Q: The target is a WAPL domain-containing protein from rosids. Its sequence: MIVEAYSALLLAFLSTESRSIRNAIRDYLPKRDLAILVPVLDRFVAFHTTLNMIPPETHKAVMEVIESCKLP

The starting minibinder: DLLFILLKVLEDIARELERERERDDDDDDAEEFSEEIEEFVSDAVSSIKEIRRAQKQQQQNGDGGPPLIYLLERFAKNVKRFIYFFFDRRVRRA

Predicted starting complex, target first:
Amino acid sequence: MIVEAYSALLLAFLSTESRSIRNAIRDYLPKRDLAILVPVLDRFVAFHTTLNMIPPETHKAVMEVIESCKLP
Amino acid sequence: DLLFILLKVLEDIARELERERERDDDDDDAEEFSEEIEEFVSDAVSSIKEIRRAQKQQQQNGDGGPPLIYLLERFAKNVKRFIYFFFDRRVRRA
Repeated sequence: MIVEAYSALLLAFLSTESRSIRNAIRDYLPKRDLAILVPVLDRFVAFHTTLNMIPPETHKAVMEVIESCKLP
Repeated sequence: DLLFILLKVLEDIARELERERERDDDDDDAEEFSEEIEEFVSDAVSSIKEIRRAQKQQQQNGDGGPPLIYLLERFAKNVKRFIYFFFDRRVRRA
């Protein structure tokens, strides 16, 4: 669970670096859909928010990355 | 199996960085930046492999094994540090 969440986080951040990296990640995903990362990331944020362990800057960056996964 | 996918993506990024380095041998600043990212990618690949190995040893021994939780925490710290660093650099370069 924790490893899966951080893997999703890193994948999501890498997908914002370039269109080339975004497409490479998409090709490895089951439906070529970055949105599959969103439920995992939502759970990660909820878990860390409950524990009050996320710095505000990190929380904002993670939320922005989650929104980017919803885009084509 | 997102951990496996991450491993493959990082390996692909390492190849792309190596190809870019061959094109731009002359640029010392680009070389230093590429080395830092390449080092992170290498460390992340090693960390993931270590976690997977510890998970297998934990199952075979029935023992907690040496510090799977510690490896996971280190991996999490490295991921957070790199994402923060990477995001900050993109903002500054734009």

A: All structures and effects on binding here are computed, not measured, and reflect how a structure prediction model judges the interface.

Q: What does L2Q+I13F+F86Y do in round one?

A: The variant is expected to be a much weaker binder. In the starting design, our baseline, binder Leu2 and Ile13 in helix 1 touch target Glu4, Ala8, Val40 and Leu14, while Phe86 in helix 3 meets target Glu17. The variant has no reliable pose, so the cause is unclear, though polar glutamine may suit Leu2's largely greasy site poorly.

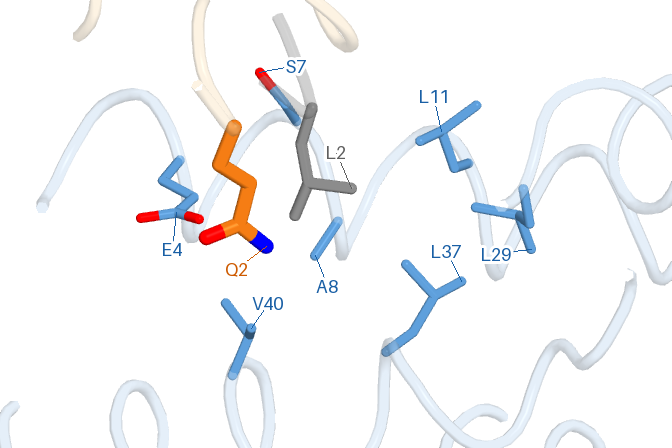
L2Q overlaid on the earlier pose near target Glu4, Ala8 and Val40, with the old side chain gray, the new orange and target residues blue. These views use one predicted model apiece and draw its polar contacts as dashes; the text goes by what most predictions agree on, which may be fewer bonds.

Q: Round two is I13E+I83V+R90S.

A: This is predicted to be damaging, and the binder's placement becomes uncertain. Glutamate may put a charge against target Leu14. In helix 3, valine shortens the side chain facing target Leu9 and Phe13, and serine cannot reproduce binder Arg90's salt bridge to target Glu17.

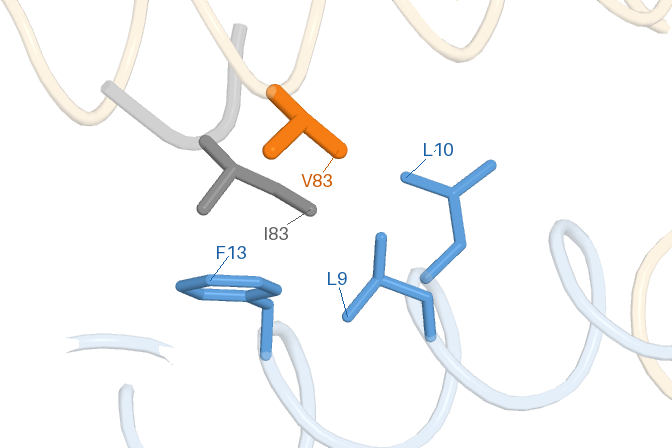
I83V beside target Leu9, Leu10 and Phe13.

Q: And K8E+F40L+Y84E?

A: The modelled interaction gets weaker, with no dependable pose. In the baseline, binder Lys8 rests on target Tyr28, Phe40 in helix 2 grazes target Leu10, and Tyr84 in helix 3 lies against target Glu57. A glutamate there could repel Glu57, but that is an inference.

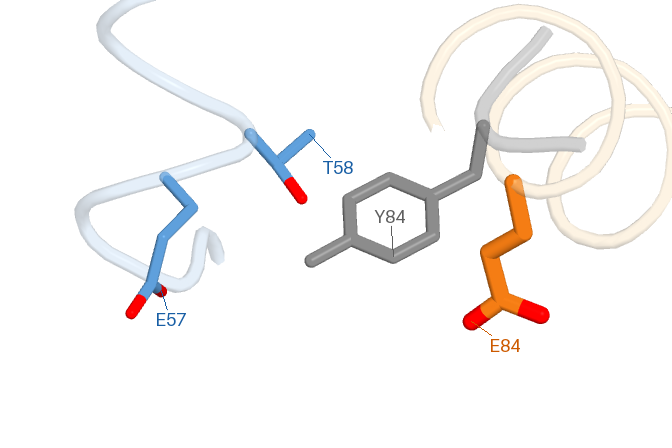
Y84E with target Glu57 and Thr58.

Q: How does L3F+I13R+R90Y fare?

A: It is expected to be a weaker binder. The mutations enlarge binder Leu3, which touches target Val3, bring a charge to the position facing target Leu14, and remove Arg90's charge. No trustworthy pose emerges to show which matters.

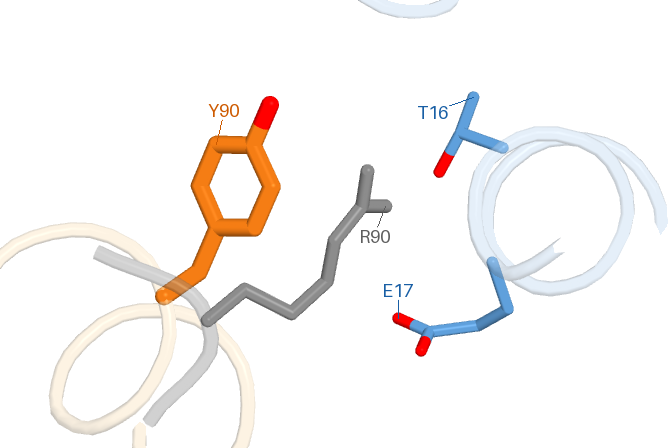
R90Y overlaid on the earlier pose, near target Thr16 and Glu17.

Q: What about I5V+I83V+R90Y in round five?

A: The combination is predicted to be tolerated, and the baseline stays. Binder Val5 in helix 1 keeps isoleucine's contacts with target Leu11 and Tyr28 and adds Leu29. Val83 still meets target Leu9 and Phe13. Tyr90 leans on target Thr16, giving up arginine's hydrogen bond to it and the Glu17 salt bridge. Those bonds seem dispensable here, which shifts suspicion in rounds two and four toward the other mutations, notably the charges at binder position 13.

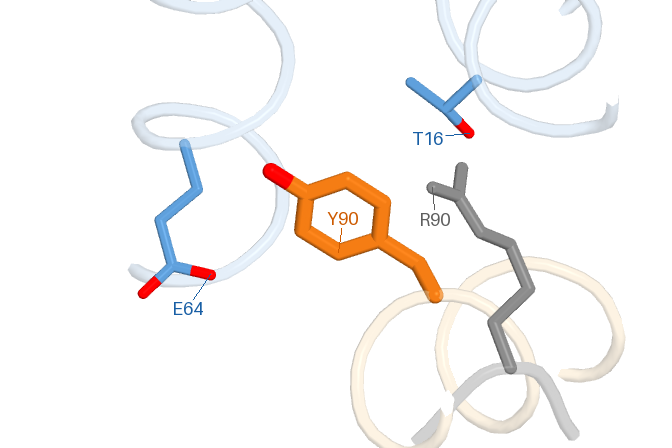
R90Y near target Thr16 and Glu64, with the old binder overlaid on the new pose.

Q: Round six brings L2G+L6A+D12N, all in helix 1.

A: The modelled interaction weakens, and no pose is convincing. Binder Leu6 normally covers target Ser7, Leu10 and Leu11, and Asp12 hydrogen-bonds to target Tyr28. Shrinking both Leu2 and Leu6 probably strips away useful hydrophobic surface, though the amide at 12 could also contribute.

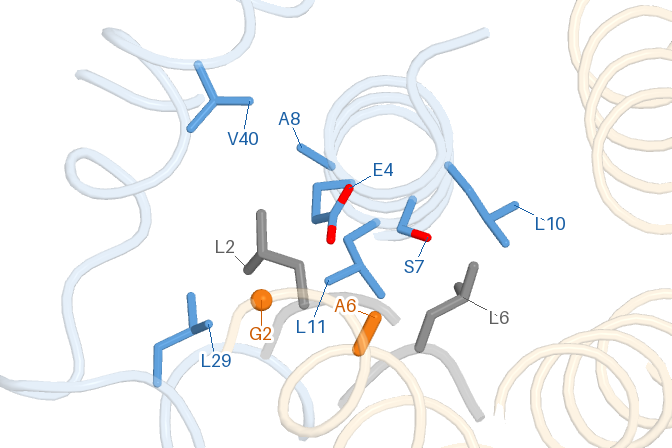
L2G and L6A facing target Glu4, Ser7, Ala8, Leu10, Leu11 and Val40.

Q: What happens with P67A+I83V?

A: The predicted interaction is essentially unchanged, so neither mutation is kept. Binder position 67, in helix 3, has no lasting target contact as proline or alanine. Val83 again retains target Leu9 and Phe13, suggesting that a smaller branched side chain suffices.

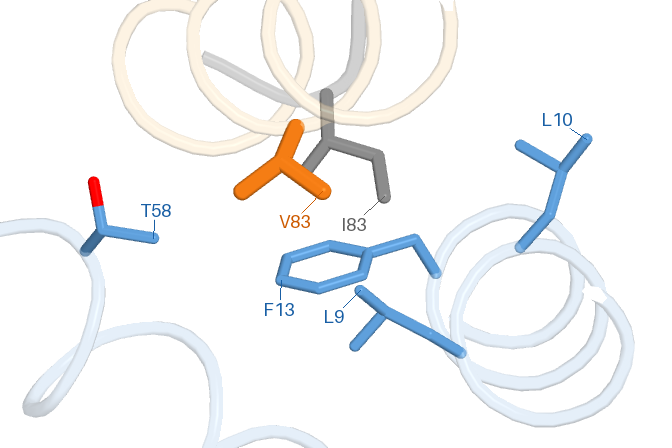
I83V among target Leu9, Leu10, Phe13 and Thr58.

Q: And A76I+F82I, both in helix 3?

A: This is expected to be a stronger binder and becomes the baseline. Binder Ile76 offers target Tyr6 more hydrophobic surface than alanine did. Ile82 reaches target Leu10, whereas phenylalanine had no consistent contact. Binder Phe75 leaves Tyr6. The branched side chains may fit this face better, but their contributions cannot be separated.

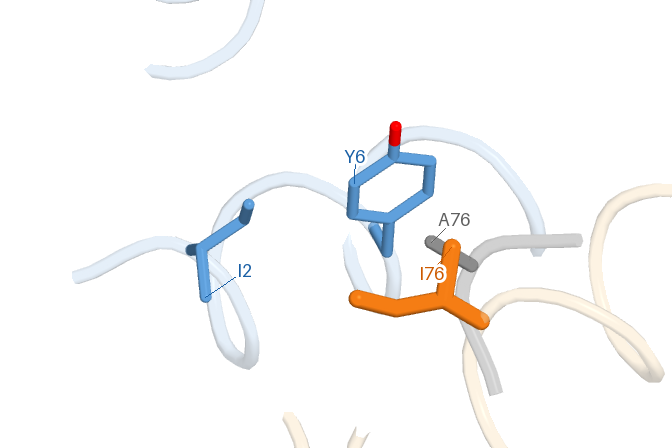
A76I next to target Ile2 and Tyr6.

Q: Round nine applies L3Y+K80E+F87I.

A: The modelled interaction gets much stronger, and all three mutations join the baseline. Binder Tyr3 stays on target Val3. In helix 3, Glu80 touches target Tyr6 as lysine did but adds a hydrogen bond, plausibly because a carboxylate is a good partner for the tyrosine hydroxyl. Position 87 trades target Ala61 for Phe13 and Thr58.

Elsewhere, binder Phe33 and Phe40 gain target Ile21 and Leu10, respectively, and Leu2's backbone bonds to target Glu4. Some contacts go, including binder Ile83's with target Phe13. The gain may reflect this broad resettling, and no single mutation can take the credit.

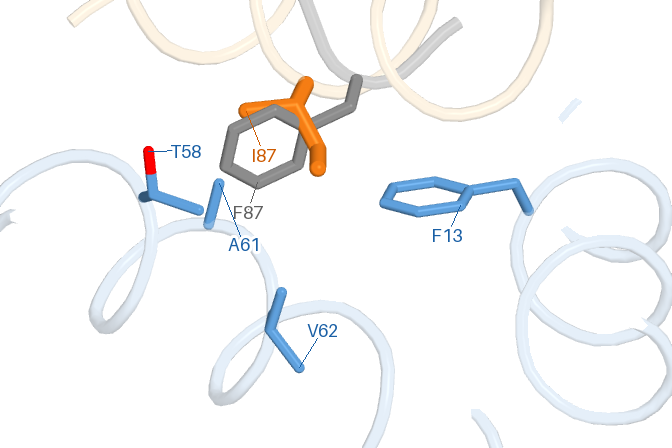
F87I with target Phe13, Thr58, Ala61 and Val62, the old binder overlaid on the new pose.

Q: What does D1S+L2F do at the binder's N-terminus?

A: It is predicted to be highly damaging. Binder Asp1's backbone hydrogen bond to target Glu4 fades to a glancing touch with serine. Phe2 keeps target Glu4 and Val40 and gains Ile36, but loses Leu2's backbone bond and its contacts with Ala8 and Leu37. The ring may be too bulky to settle where leucine does.

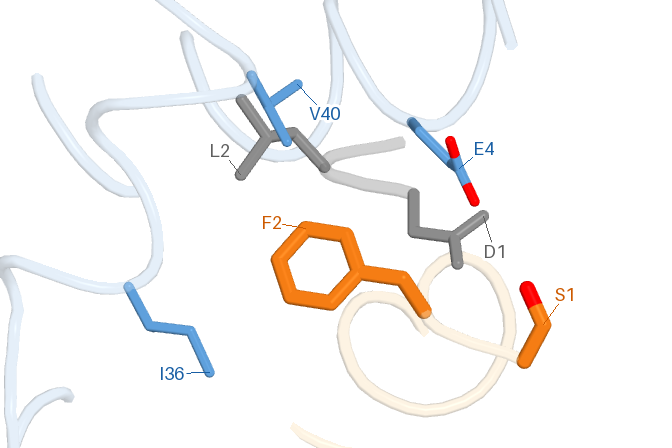
D1S and L2F near target Glu4, Ile36 and Val40, with the old binder overlaid on the new pose.

Q: And Y3L+I82F, which restores two starting residues?

A: The modelled interaction gets much weaker. Binder Leu3 still touches target Val3, and Phe82 meets target Leu14 as well as Leu10. However, binder Phe33, Phe40 and Ile76 lose target Ile21, Leu10 and Val3, respectively, while other contacts form. The reversions may alter how the helices sit together.

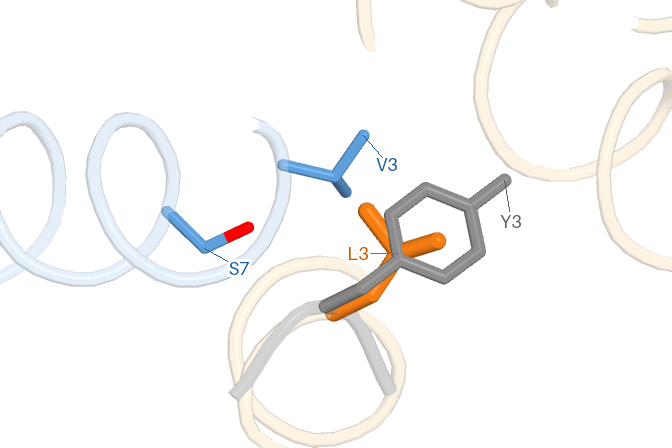
Y3L beside target Val3 and Ser7.

Q: Round twelve is Y3L+I13V+E31R.

A: This is expected to be a weaker binder. Binder Leu3 retains target Val3, but the shorter Val13 holds only target Ile21, where isoleucine also reached Leu14. In a binder loop, Glu31 hydrogen-bonds to target Ser18, while arginine finds no regular partner. Either loss could matter, as could removing the tyrosine.

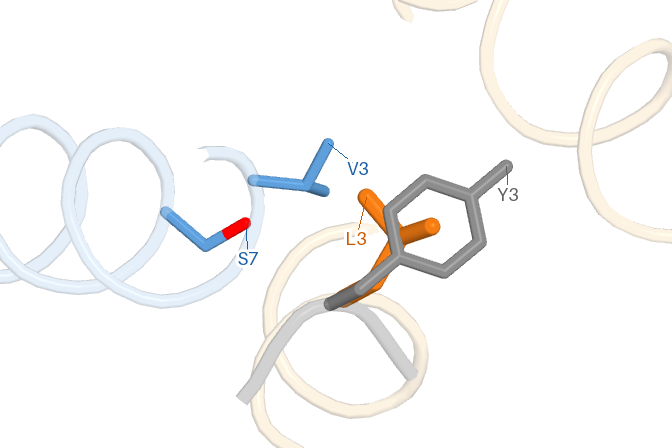
Y3L with target Val3 and Ser7.

Q: What about Y3L+I13V+R90K?

A: The prediction is that it is severely damaging. Binder Leu3 and Val13 behave as in the previous round. Arg90, which in this baseline touches target Ala61 and forms a salt bridge with Glu64, gives way to a lysine resting on target Phe13. Charge alone does not preserve the bridge, and arginine's longer reach may matter in this pose.

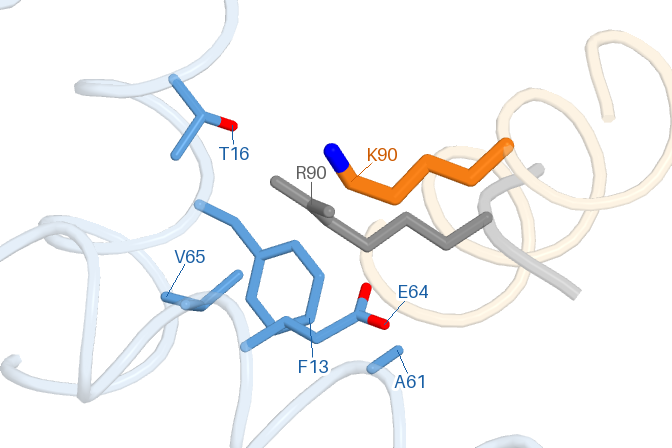
R90K among target Phe13, Thr16, Ala61, Glu64 and Val65.

Q: How does Y3F+V79I+I82W turn out?

A: The modelled interaction gets weaker. Binder Phe3 keeps target Val3 and Trp82 keeps target Leu10, while position 79 in helix 3 moves from Leu10 to target Tyr6. The contacts explain little, although extra bulk at 79 and 82 or the missing hydroxyl at 3 could be responsible.

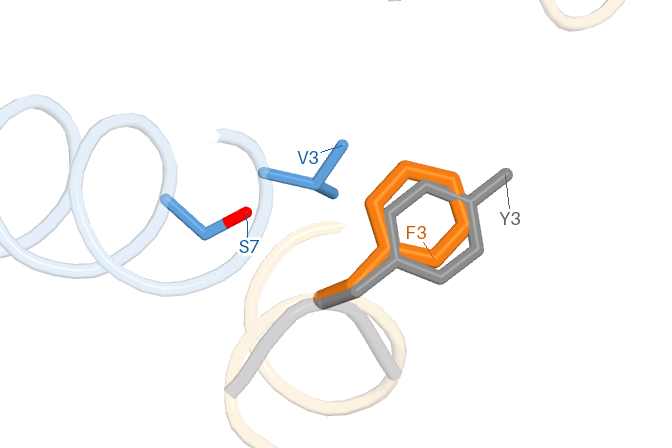
Y3F near target Val3 and Ser7.

Q: And Y3N+K8A+I37V?

A: The variant is expected to be a far weaker binder, and its pose shifts. Binder Asn3 leaves target Val3 to hydrogen-bond with Glu4's backbone. Ala8 loses target Tyr28, and position 37 in helix 2 goes from contacting target Glu17 to just brushing Leu14. Binder Leu2 also loses target Ala8, Leu37 and its backbone bond. The smaller side chains may let helix 1 slip.

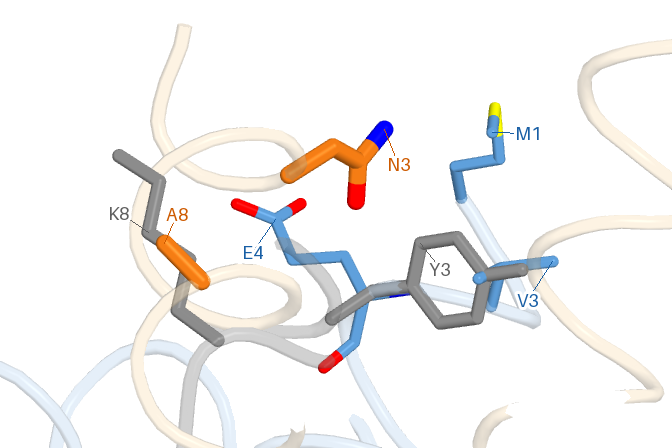
Y3N and K8A, with target Met1, Val3 and Glu4 drawn and the old binder overlaid on the new pose.

Q: Round sixteen is D1S+F86L.

A: It is predicted to be damaging. Binder Ser1 again makes only faint contact with target Glu4. Leu86 keeps target Phe13, Leu14 and Glu17 but misses Leu10, which binder Phe40 also loses. Phenylalanine may cover this hydrophobic patch better, though D1S could share the blame.

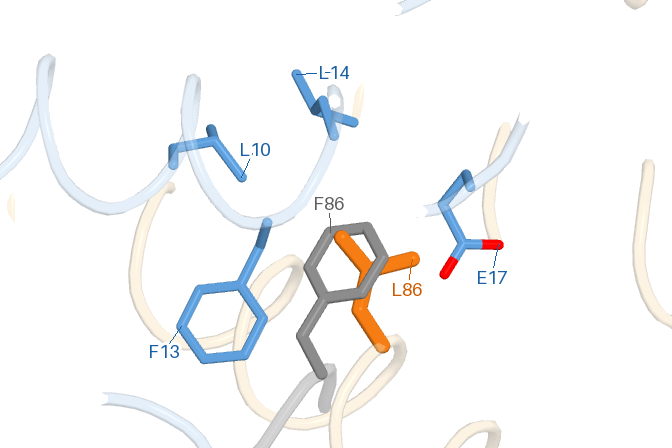
F86L against target Leu10, Phe13, Leu14 and Glu17.

Q: Which design is best overall?

A: The round-nine baseline, carrying L3Y+A76I+K80E+F82I+F87I, has a confidently modelled interface and is expected to be a much stronger binder than the start. Its sequence: DLYFILLKVLEDIARELERERERDDDDDDAEEFSEEIEEFVSDAVSSIKEIRRAQKQQQQNGDGGPPLIYLLERFIKNVERIIYFFIDRRVRRA

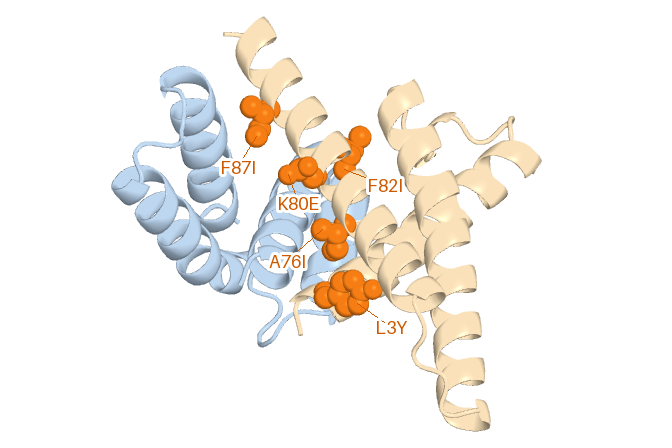
The whole final complex, target pale blue and binder pale orange, with side chains that differ from the start as orange spheres.

Q: What does this target want from a binder?

A: The predictions favor broad hydrophobic coverage. In binder helix 1, that means leucine-sized side chains at 2 and 6 against target Ala8, Leu10, Leu11, Leu37 and Val40, valine at 9 by Tyr28, and isoleucine at 13 spanning Leu14 and Ile21. Tyrosine is favored at binder position 3, on target Val3, although the contacts do not show why.

In helix 3, they favor branched side chains at 76, 79, 82, 83 and 87, plus phenylalanine at 86, covering target Tyr6, Leu10 and Phe13. Polar partners complete the modelled interface: binder Asp12 with target Tyr28, Glu31 with Ser18, Glu80 with Tyr6, Arg89 with Glu17 and Arg90 with Glu64.

They argue against charge at binder position 13, large rings at 2 or 82, shrinking Leu2 and Leu6, and replacing Tyr3 or Asp1. Because the mutations all come in groups, each preference remains an inference.